Designing a nanobody against a DUF1653 domain-containing protein

Target, a DUF1653 domain-containing protein from Neisseriaceae: MSSNETSKPTEGFYIEASFDRIIAKEKKDREGNTYKAYYVGVIVRTEEATSLYQLKTKSPELYTKYKSGDPLRVRVMPRAFKDFLYFTIVE

Starting binder, a nanobody of 116 residues: EVQLVESGGGLVQAGGSLRLFCAASGFRVSSNIMAWLRQAPGKRREWVALISFSGNTSYADSVKDRFTISRDNAKNTVSLQMNSLKPEDTAIYFCARPRNPGSLLWGQGTQVTVSS

Predicted complex (target, then binder):
Amino acid sequence: MSSNETSKPTEGFYIEASFDRIIAKEKKDREGNTYKAYYVGVIVRTEEATSLYQLKTKSPELYTKYKSGDPLRVRVMPRAFKDFLYFTIVE
Amino acid sequence: EVQLVESGGGLVQAGGSLRLFCAASGFRVSSNIMAWLRQAPGKRREWVALISFSGNTSYADSVKDRFTISRDNAKNTVSLQMNSLKPEDTAIYFCARPRNPGSLLWGQGTQVTVSS
Repeated sequence: MSSNETSKPTEGFYIEASFDRIIAKEKKDREGNTYKAYYVGVIVRTEEATSLYQLKTKSPELYTKYKSGDPLRVRVMPRAFKDFLYFTIVE
Repeated sequence: EVQLVESGGGLVQAGGSLRLFCAASGFRVSSNIMAWLRQAPGKRREWVALISFSGNTSYADSVKDRFTISRDNAKNTVSLQMNSLKPEDTAIYFCARPRNPGSLLWGQGTQVTVSS
């Protein structure tokens, strides 16, 4: 049947995974000041492998309600920097 | 042991097409996020296309509707179909597997040159 006409286009890149935990890492800014960066750790299981991703978040408080194993679908924005490609959650 | 090898680059006239290929060994493309990135002379490396383990895709605005990322799970390859090529698409194109934490797994890259 034809597509659902009331459906909004799904924009962006989505990751569908199981919540693992919130991760905090100490970092230094350009001026040498210490700050904490927060990540949502997620687990993706396929028939062939298990993959782990740490998705950067500016709003870790949004994820304190999750238990390990809970399903999670989040939109992420990629950022390329040198030899890295980071994924930041778009809340 | 874990390796990505790009191929399919070359010289093409503006408006032309090329298809890039990326062969993966030591891991399954179907179980990872896979990416194409590019770097033009004097420019920062930029992401071009992404494909998730579920098949969800995304593209940088500069290539949207002209480039298509796909994968072949049986052959363990990722491809980038590039249509309507412009001189500004001239770059070294890299197949990559994002790591987390950690640096990308990269291939050696393949040169694409688009002449006007």

The site consists mostly of strands, which carry target residues Phe13 to Glu16, Val44, Thr46, Ala49 to Gln54, Pro78 to Phe81, Phe84, Leu85 and Phe87. Neighboring loops add the acidic Glu48 and Asp83. Numbering is sequential along each chain and follows no antibody scheme. All structures and binding effects here are computed predictions, not experimental findings. Each design is made from, and compared with, the working design, meaning the best so far.

Given leucine in place of Phe53 and arginine in place of Pro98, the binder is predicted to bind worse. Leu53 only grazes target Val44, against which the phenyl ring rested. Arg98 keeps proline's contacts with target Leu85 and Phe87 and adds a hydrogen bond to the Leu85 backbone, but the binder's Ser31 and Arg28 lose polar contacts. Neither edit is kept.

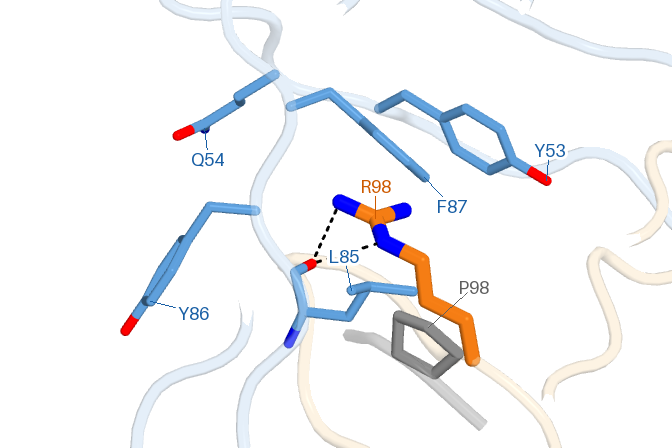
Arginine in place of Pro98 near target Leu85 and Phe87, with the old side chain gray, the new one orange and target residues blue. Here and below, any dashes link polar atoms that lie close in one sampled model; the text follows the consensus of the predictions, so the two can differ.

In terms of predicted binding, threonine in place of Arg28 and tryptophan in place of Phe53 leave the binder about level with the working design. Thr28 still touches target Glu48 but cannot form arginine's salt bridge. Trp53 reaches beyond target Val44 to Ile15, Glu16 and Tyr53, and hydrogen-bonds to the Glu16 backbone. Gain and loss may cancel, and the working design is unchanged.

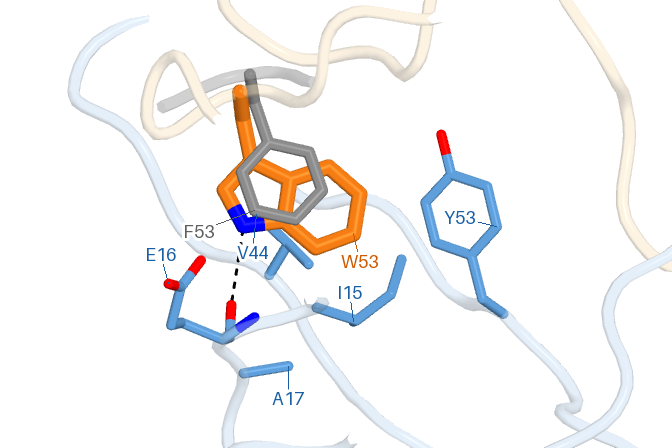
Tryptophan in place of Phe53, with target Ile15, Glu16, Val44 and Tyr53.

Tyrosine in place of Ser54 and asparagine in place of Ser58 have an unfavorable predicted effect on binding. Tyr54 lies against target Glu16, which serine hardly reached, and Asn58 meets target Phe13 as serine did. The contacts do not explain the decline, and both serines stay.

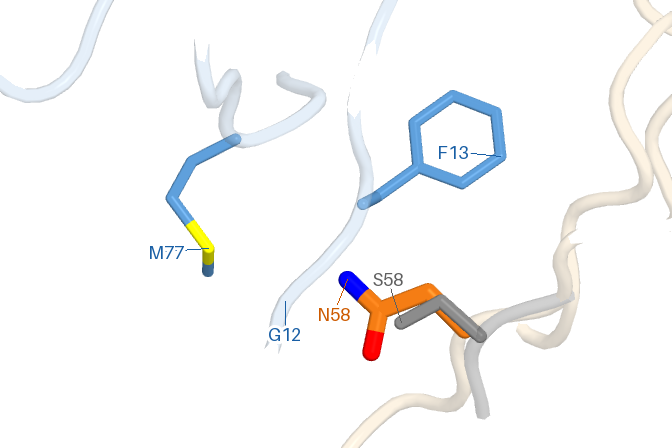
Asparagine in place of Ser58, with target Gly12, Phe13 and Met77.

With aspartate in place of Ser31, leucine in place of Ile33 and tyrosine in place of Ser52, the binder is expected to bind far worse. No reliable bound arrangement emerges, and the edits are dropped. In the working design, Ile33 sits among target Phe13, Ile15, Tyr53 and Phe87, and Ser52 adjoins Phe13. A differently branched chain or a bulky ring may not fit there, while Asp31 could bring negative charge near target Glu48.

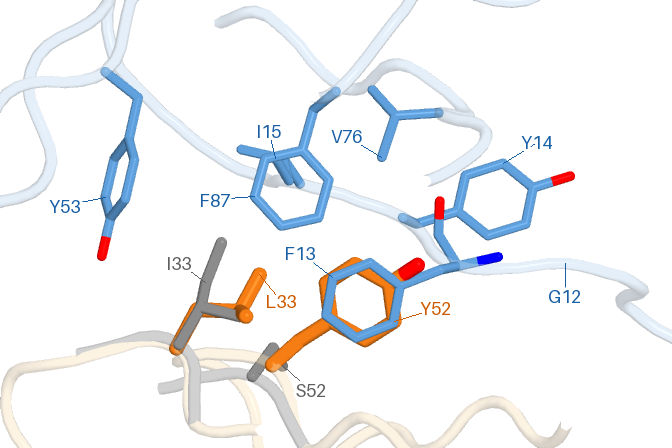
Tyrosine in place of Ser52 and leucine in place of Ile33, laid onto the earlier design's pose near target Phe13, Ile15, Tyr53 and Phe87.

Aspartate in place of Leu50 and tyrosine in place of Pro98 make the binder far inferior to the working design in predicted binding. The placement is too uncertain to yield contacts. Leu50 normally lies against target Phe13, Pro78 and Phe87, a nonpolar patch where burying a carboxylate should be costly. Tyr98 may also crowd target Leu85 and Phe87. Both edits are discarded.

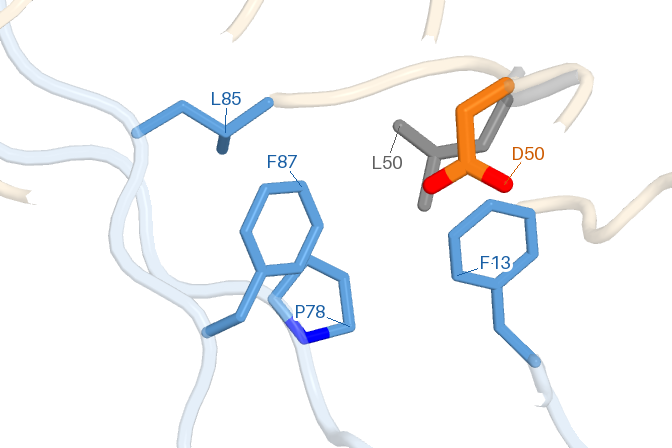
Aspartate in place of Leu50, laid onto the earlier design's pose near target Phe13, Pro78, Leu85 and Phe87.

For tyrosine in place of Ser54, serine in place of Thr57 and isoleucine in place of Leu104, the computed effect on binding is strongly unfavorable. Tyr54 gains contact with target Ile15 and Glu16, and position 57 remains marginal. Ile104, however, loses leucine's packing and backbone hydrogen bond with target Asp83, and the binder's Asn100 loses its bond to target Gln54. Branching close to the backbone may disturb CDR3, the third binding loop. Nothing is retained.

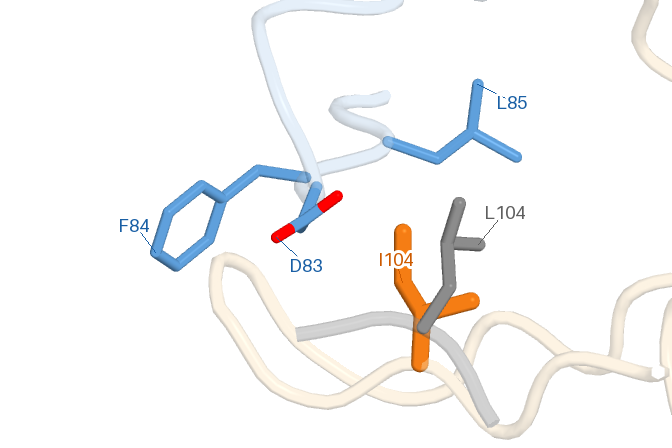
Isoleucine in place of Leu104, with target Asp83, Phe84 and Leu85.

If the binder receives glutamine in place of Ser31 and valine in place of Ser103, it is predicted to bind worse. Gln31 touches target Thr46 and Glu48 but lacks serine's hydrogen bonds to Thr46 and Ser51, and the binder's Ile33 loses its backbone bond to target Tyr53. Val103 keeps target Phe84 but leaves Asp83, a poor partner for a nonpolar group. The serines remain.

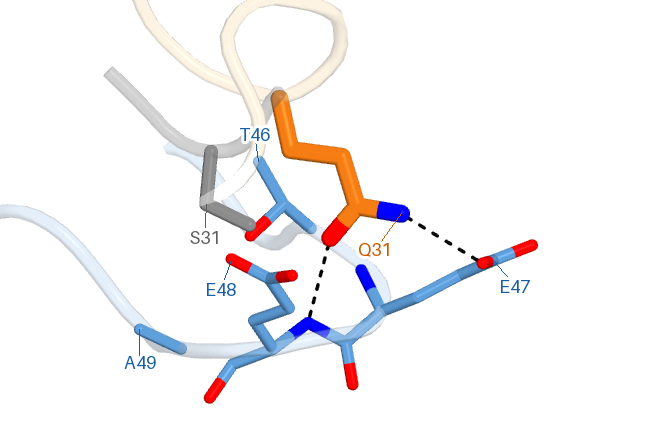
Glutamine in place of Ser31, with target Thr46, Glu47, Glu48 and Ala49.

In modelled binding, leucine in place of Asn56, leucine in place of Asn100 and valine in place of Gly102 put the binder below the working design. The leucines pack against the target but cannot replace the asparagines' hydrogen bonds to the backbone of target Tyr14 and Gln54. Val102 adds no firm contact, and the binder's Leu104 loses its bond to target Asp83. Packing seems a poor exchange for these bonds, and the edits are set aside.

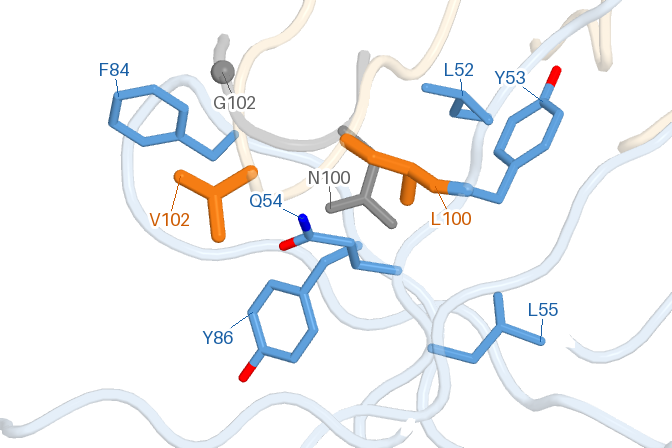
Leucine in place of Asn100 and valine in place of Gly102, near target Tyr53, Gln54 and Phe84.

The predicted effect of isoleucine in place of Asn56 and histidine in place of Ser103 is unfavorable. His103 has the same partners as serine, target Asp83 and Phe84. Ile56 forfeits the hydrogen bond to target Tyr14 and only brushes that strand, which is the more visible loss. Neither edit is adopted.

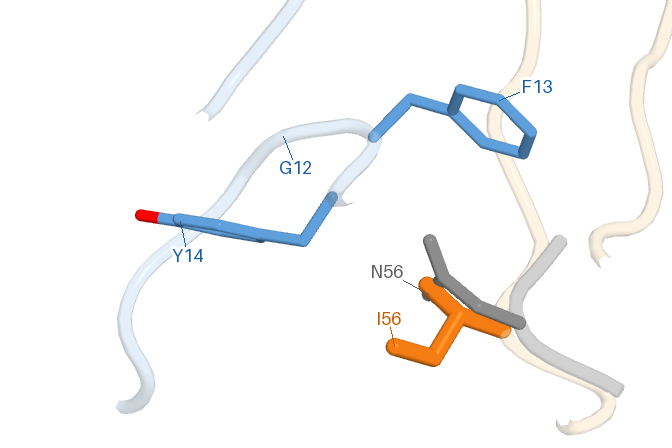
Isoleucine in place of Asn56, with target Gly12, Phe13 and Tyr14.

Given isoleucine in place of Asn100, serine in place of Gly102 and isoleucine in place of Leu104, the binder is expected to bind worse. Ile100 reaches target Tyr86 but loses the bond to Gln54, and Ser102 contributes little. Ile104 holds only target Leu85, while the binder's Arg45 and Ser103 also let go of target Asp83. Both designs with Ile104 thus loosen this region, and the working design stands.

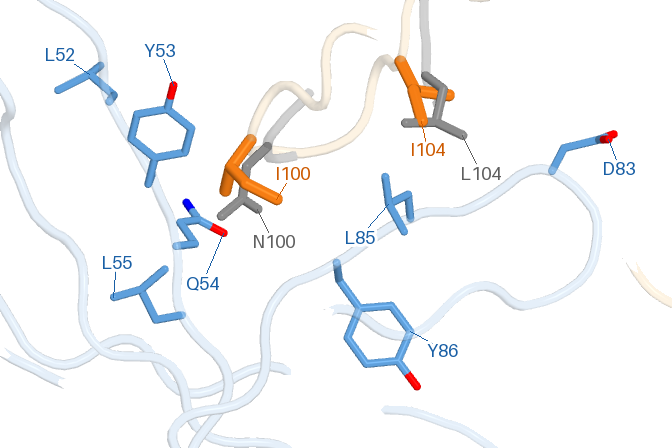
Isoleucine in place of both Asn100 and Leu104, near target Tyr53, Gln54, Asp83, Leu85 and Tyr86.

Asparagine in place of Phe53, methionine in place of Asn56 and serine in place of Asn100 make the binder inferior in predicted binding. Ser100 preserves the hydrogen bond to target Gln54, though with less packing. Asn53 offers target Val44 a smaller, polar surface, and Met56 trades the bond to target Tyr14 for packing on Phe13 and Tyr14. Any of these could contribute, and none is kept.

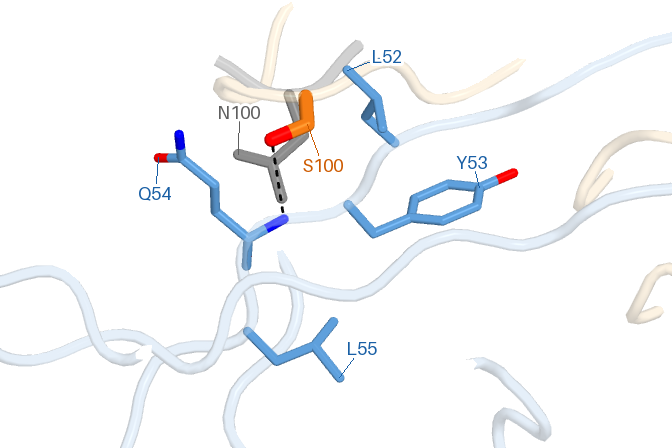
Serine in place of Asn100, with target Leu52, Tyr53 and Gln54.

Proline in place of Arg28 and asparagine in place of Ser31 have an unfavorable computed effect on binding. Asn31 extends serine's hydrogen bonding, engaging target Thr46, Ala49 and Ser51. Pro28 loses the salt bridge to target Glu48 and may constrain CDR1, the first binding loop. The added bonds apparently do not compensate, and the pair is dropped.

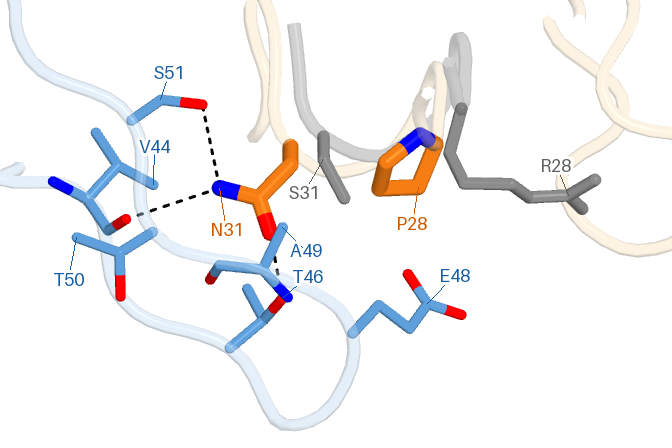
Asparagine in place of Ser31 and proline in place of Arg28, near target Thr46, Glu48, Ala49 and Ser51.

With lysine in place of Ser31 and valine in place of Leu50, the binder is predicted to bind worse. Lys31 touches target Thr46 without serine's hydrogen bonds and forms no salt bridge with nearby Glu48. The shorter Val50 keeps target Phe13 and Pro78 but falls short of Phe87, probably leaving the patch underfilled. Neither is carried forward.

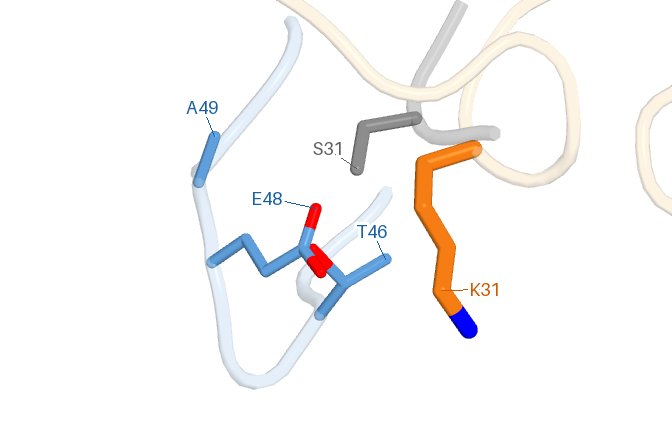
Lysine in place of Ser31, with target Thr46, Glu48 and Ala49.

In terms of predicted binding, tyrosine in place of Leu50 and leucine in place of Phe53 leave the binder far below the working design. No dependable pose results, and both edits are discarded. An earlier design with Leu53 still had a defined pose, so suspicion falls on Tyr50, which may be too large for the space among target Phe13, Pro78 and Phe87.

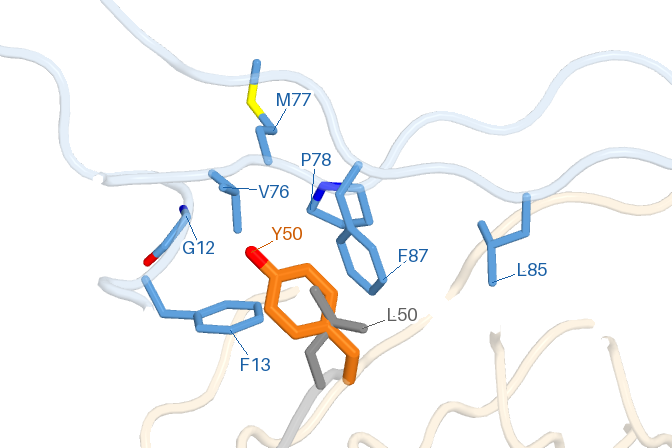
Tyrosine in place of Leu50, with target Phe13, Pro78, Leu85 and Phe87.

For aspartate in place of Phe53 and lysine in place of Asn56, the modelled effect on binding is unfavorable. Asp53 leaves the nonpolar target Val44 for Thr46, and Lys56 loses the bond to target Tyr14. The binder's Ser31, Ile33 and Arg45 also lose polar contacts, suggesting a wider disturbance. The working design is unchanged.

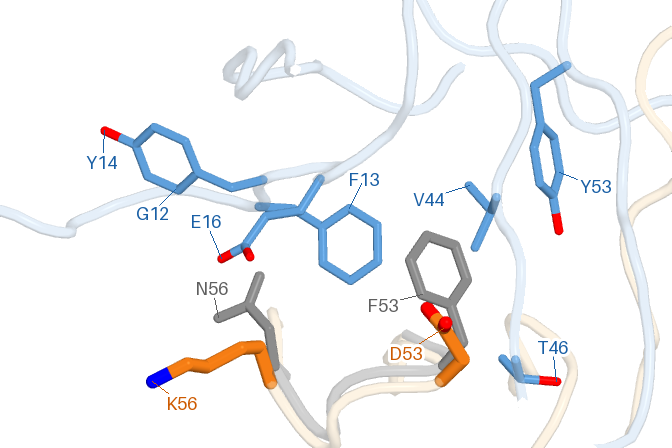
Aspartate in place of Phe53 and lysine in place of Asn56, near target Phe13, Tyr14, Val44 and Thr46.

If the binder receives tryptophan in place of Phe53 and arginine in place of Ser103, it is predicted to bind better. Trp53 again spans target Ile15, Glu16, Val44 and Tyr53, and the binder's Ser54 and Asn56 gain hydrogen bonds to Glu16. Arg103 retains serine's packing and adds a salt bridge to target Asp83. These gains seem to outweigh a lost bond between binder Asn100 and target Gln54. Neither edit is tested alone, and both enter the working design.

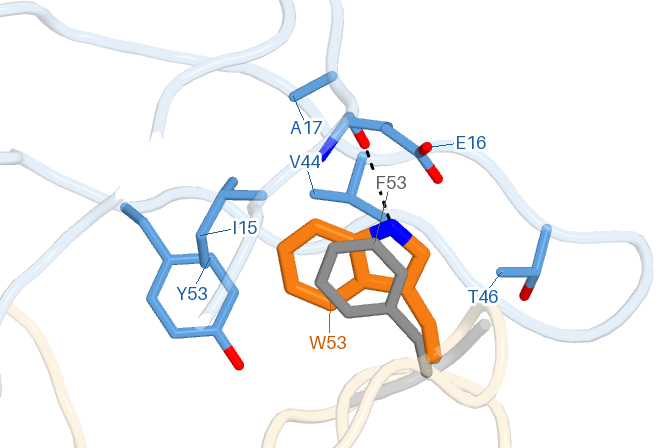
Tryptophan in place of Phe53, with target Ile15, Glu16, Val44, Thr46 and Tyr53.

Tyrosine in place of Asn32 and glutamine in place of Arg99 make the binder superior to the working design in predicted binding. Tyr32 rests against target Ala49 and Ser51, where asparagine made only glancing contact. Gln99 has no stable partner, and arginine had hardly any. The ring's added surface is a plausible cause, although some polar contacts elsewhere lapse. Both edits are carried forward.

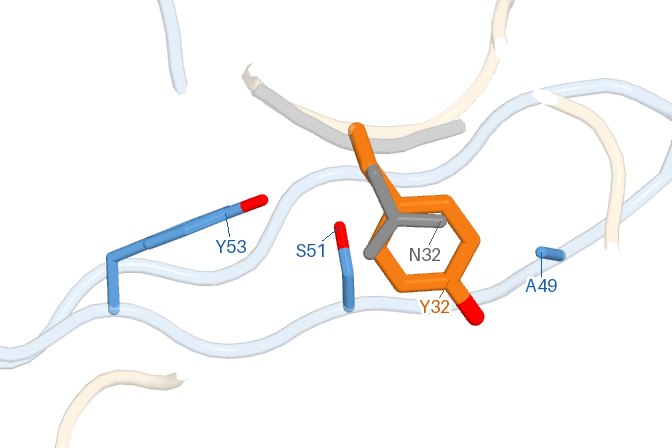
Tyrosine in place of Asn32, with target Ala49, Ser51 and Tyr53.

Threonine in place of Arg28, valine in place of Pro98 and leucine in place of Pro101 have a favorable predicted effect on binding. Thr28 exchanges the salt bridge to target Glu48 for a hydrogen bond, and Val98 touches target Leu85 and Phe87 less than proline did. Leu101 adds packing and a backbone hydrogen bond with target Leu52, plausibly because leucine has the amide hydrogen that proline lacks. Credit cannot be divided, and all three join the working design.

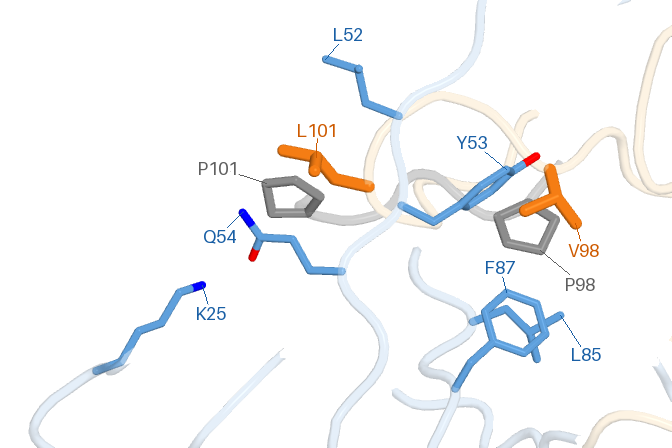
Leucine in place of Pro101 and valine in place of Pro98, near target Leu52, Gln54, Leu85 and Phe87.

Given serine in place of Asn56 and glycine in place of Leu101, the binder is expected to bind worse. Both positions keep their hydrogen bonds, to target Tyr14 and Leu52 respectively. However, Ser56 loses packing on target Phe13 and Tyr14, and Gly101 on target Leu52 and Gln54. Side-chain contact therefore appears to matter alongside the bonds, and neither edit is kept.

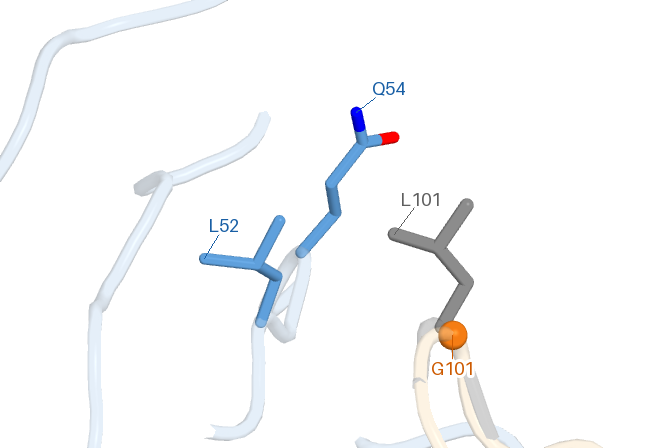
Glycine in place of Leu101, with target Leu52 and Gln54.

The best design overall carries the new residues Thr28, Tyr32, Trp53, Val98, Gln99, Leu101 and Arg103. It is predicted to bind far better than the starting binder, with a confidently modelled interface.

Final binder: EVQLVESGGGLVQAGGSLRLFCAASGFTVSSYIMAWLRQAPGKRREWVALISWSGNTSYADSVKDRFTISRDNAKNTVSLQMNSLKPEDTAIYFCARVQNLGRLLWGQGTQVTVSS

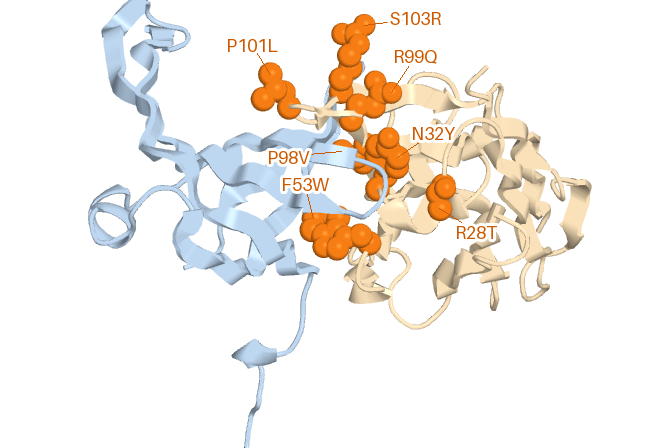
The final complex, with the target pale blue, the binder pale orange and side chains that differ from the start as orange spheres.

The predictions favor a nonpolar core, with binder Ile33 and Leu50 against target Phe13 and its neighbors Tyr53, Pro78, Leu85 and Phe87. Leucine suits position 50, where designs with charged, shorter or aromatic replacements all fare worse. Around this core, the predictions favor large rings: binder Trp53 across target Ile15, Glu16, Val44 and Tyr53, and binder Tyr32 against target Ala49.

They also favor residues that combine packing with a hydrogen bond to the target backbone: binder Asn56 with target Tyr14, Asn100 and Leu101 with target Leu52, and Leu104 with target Asp83. On the binder, position 31 does best as serine, threonine at 28 can serve target Glu48, and arginine suits 103, although in the final model it packs against target Phe84 without its earlier salt bridge. The changes to avoid, with the caution that each is tested alongside others, are nonpolar replacements for Asn56 or Asn100, isoleucine at 104, smaller side chains at 53 and glycine at 101.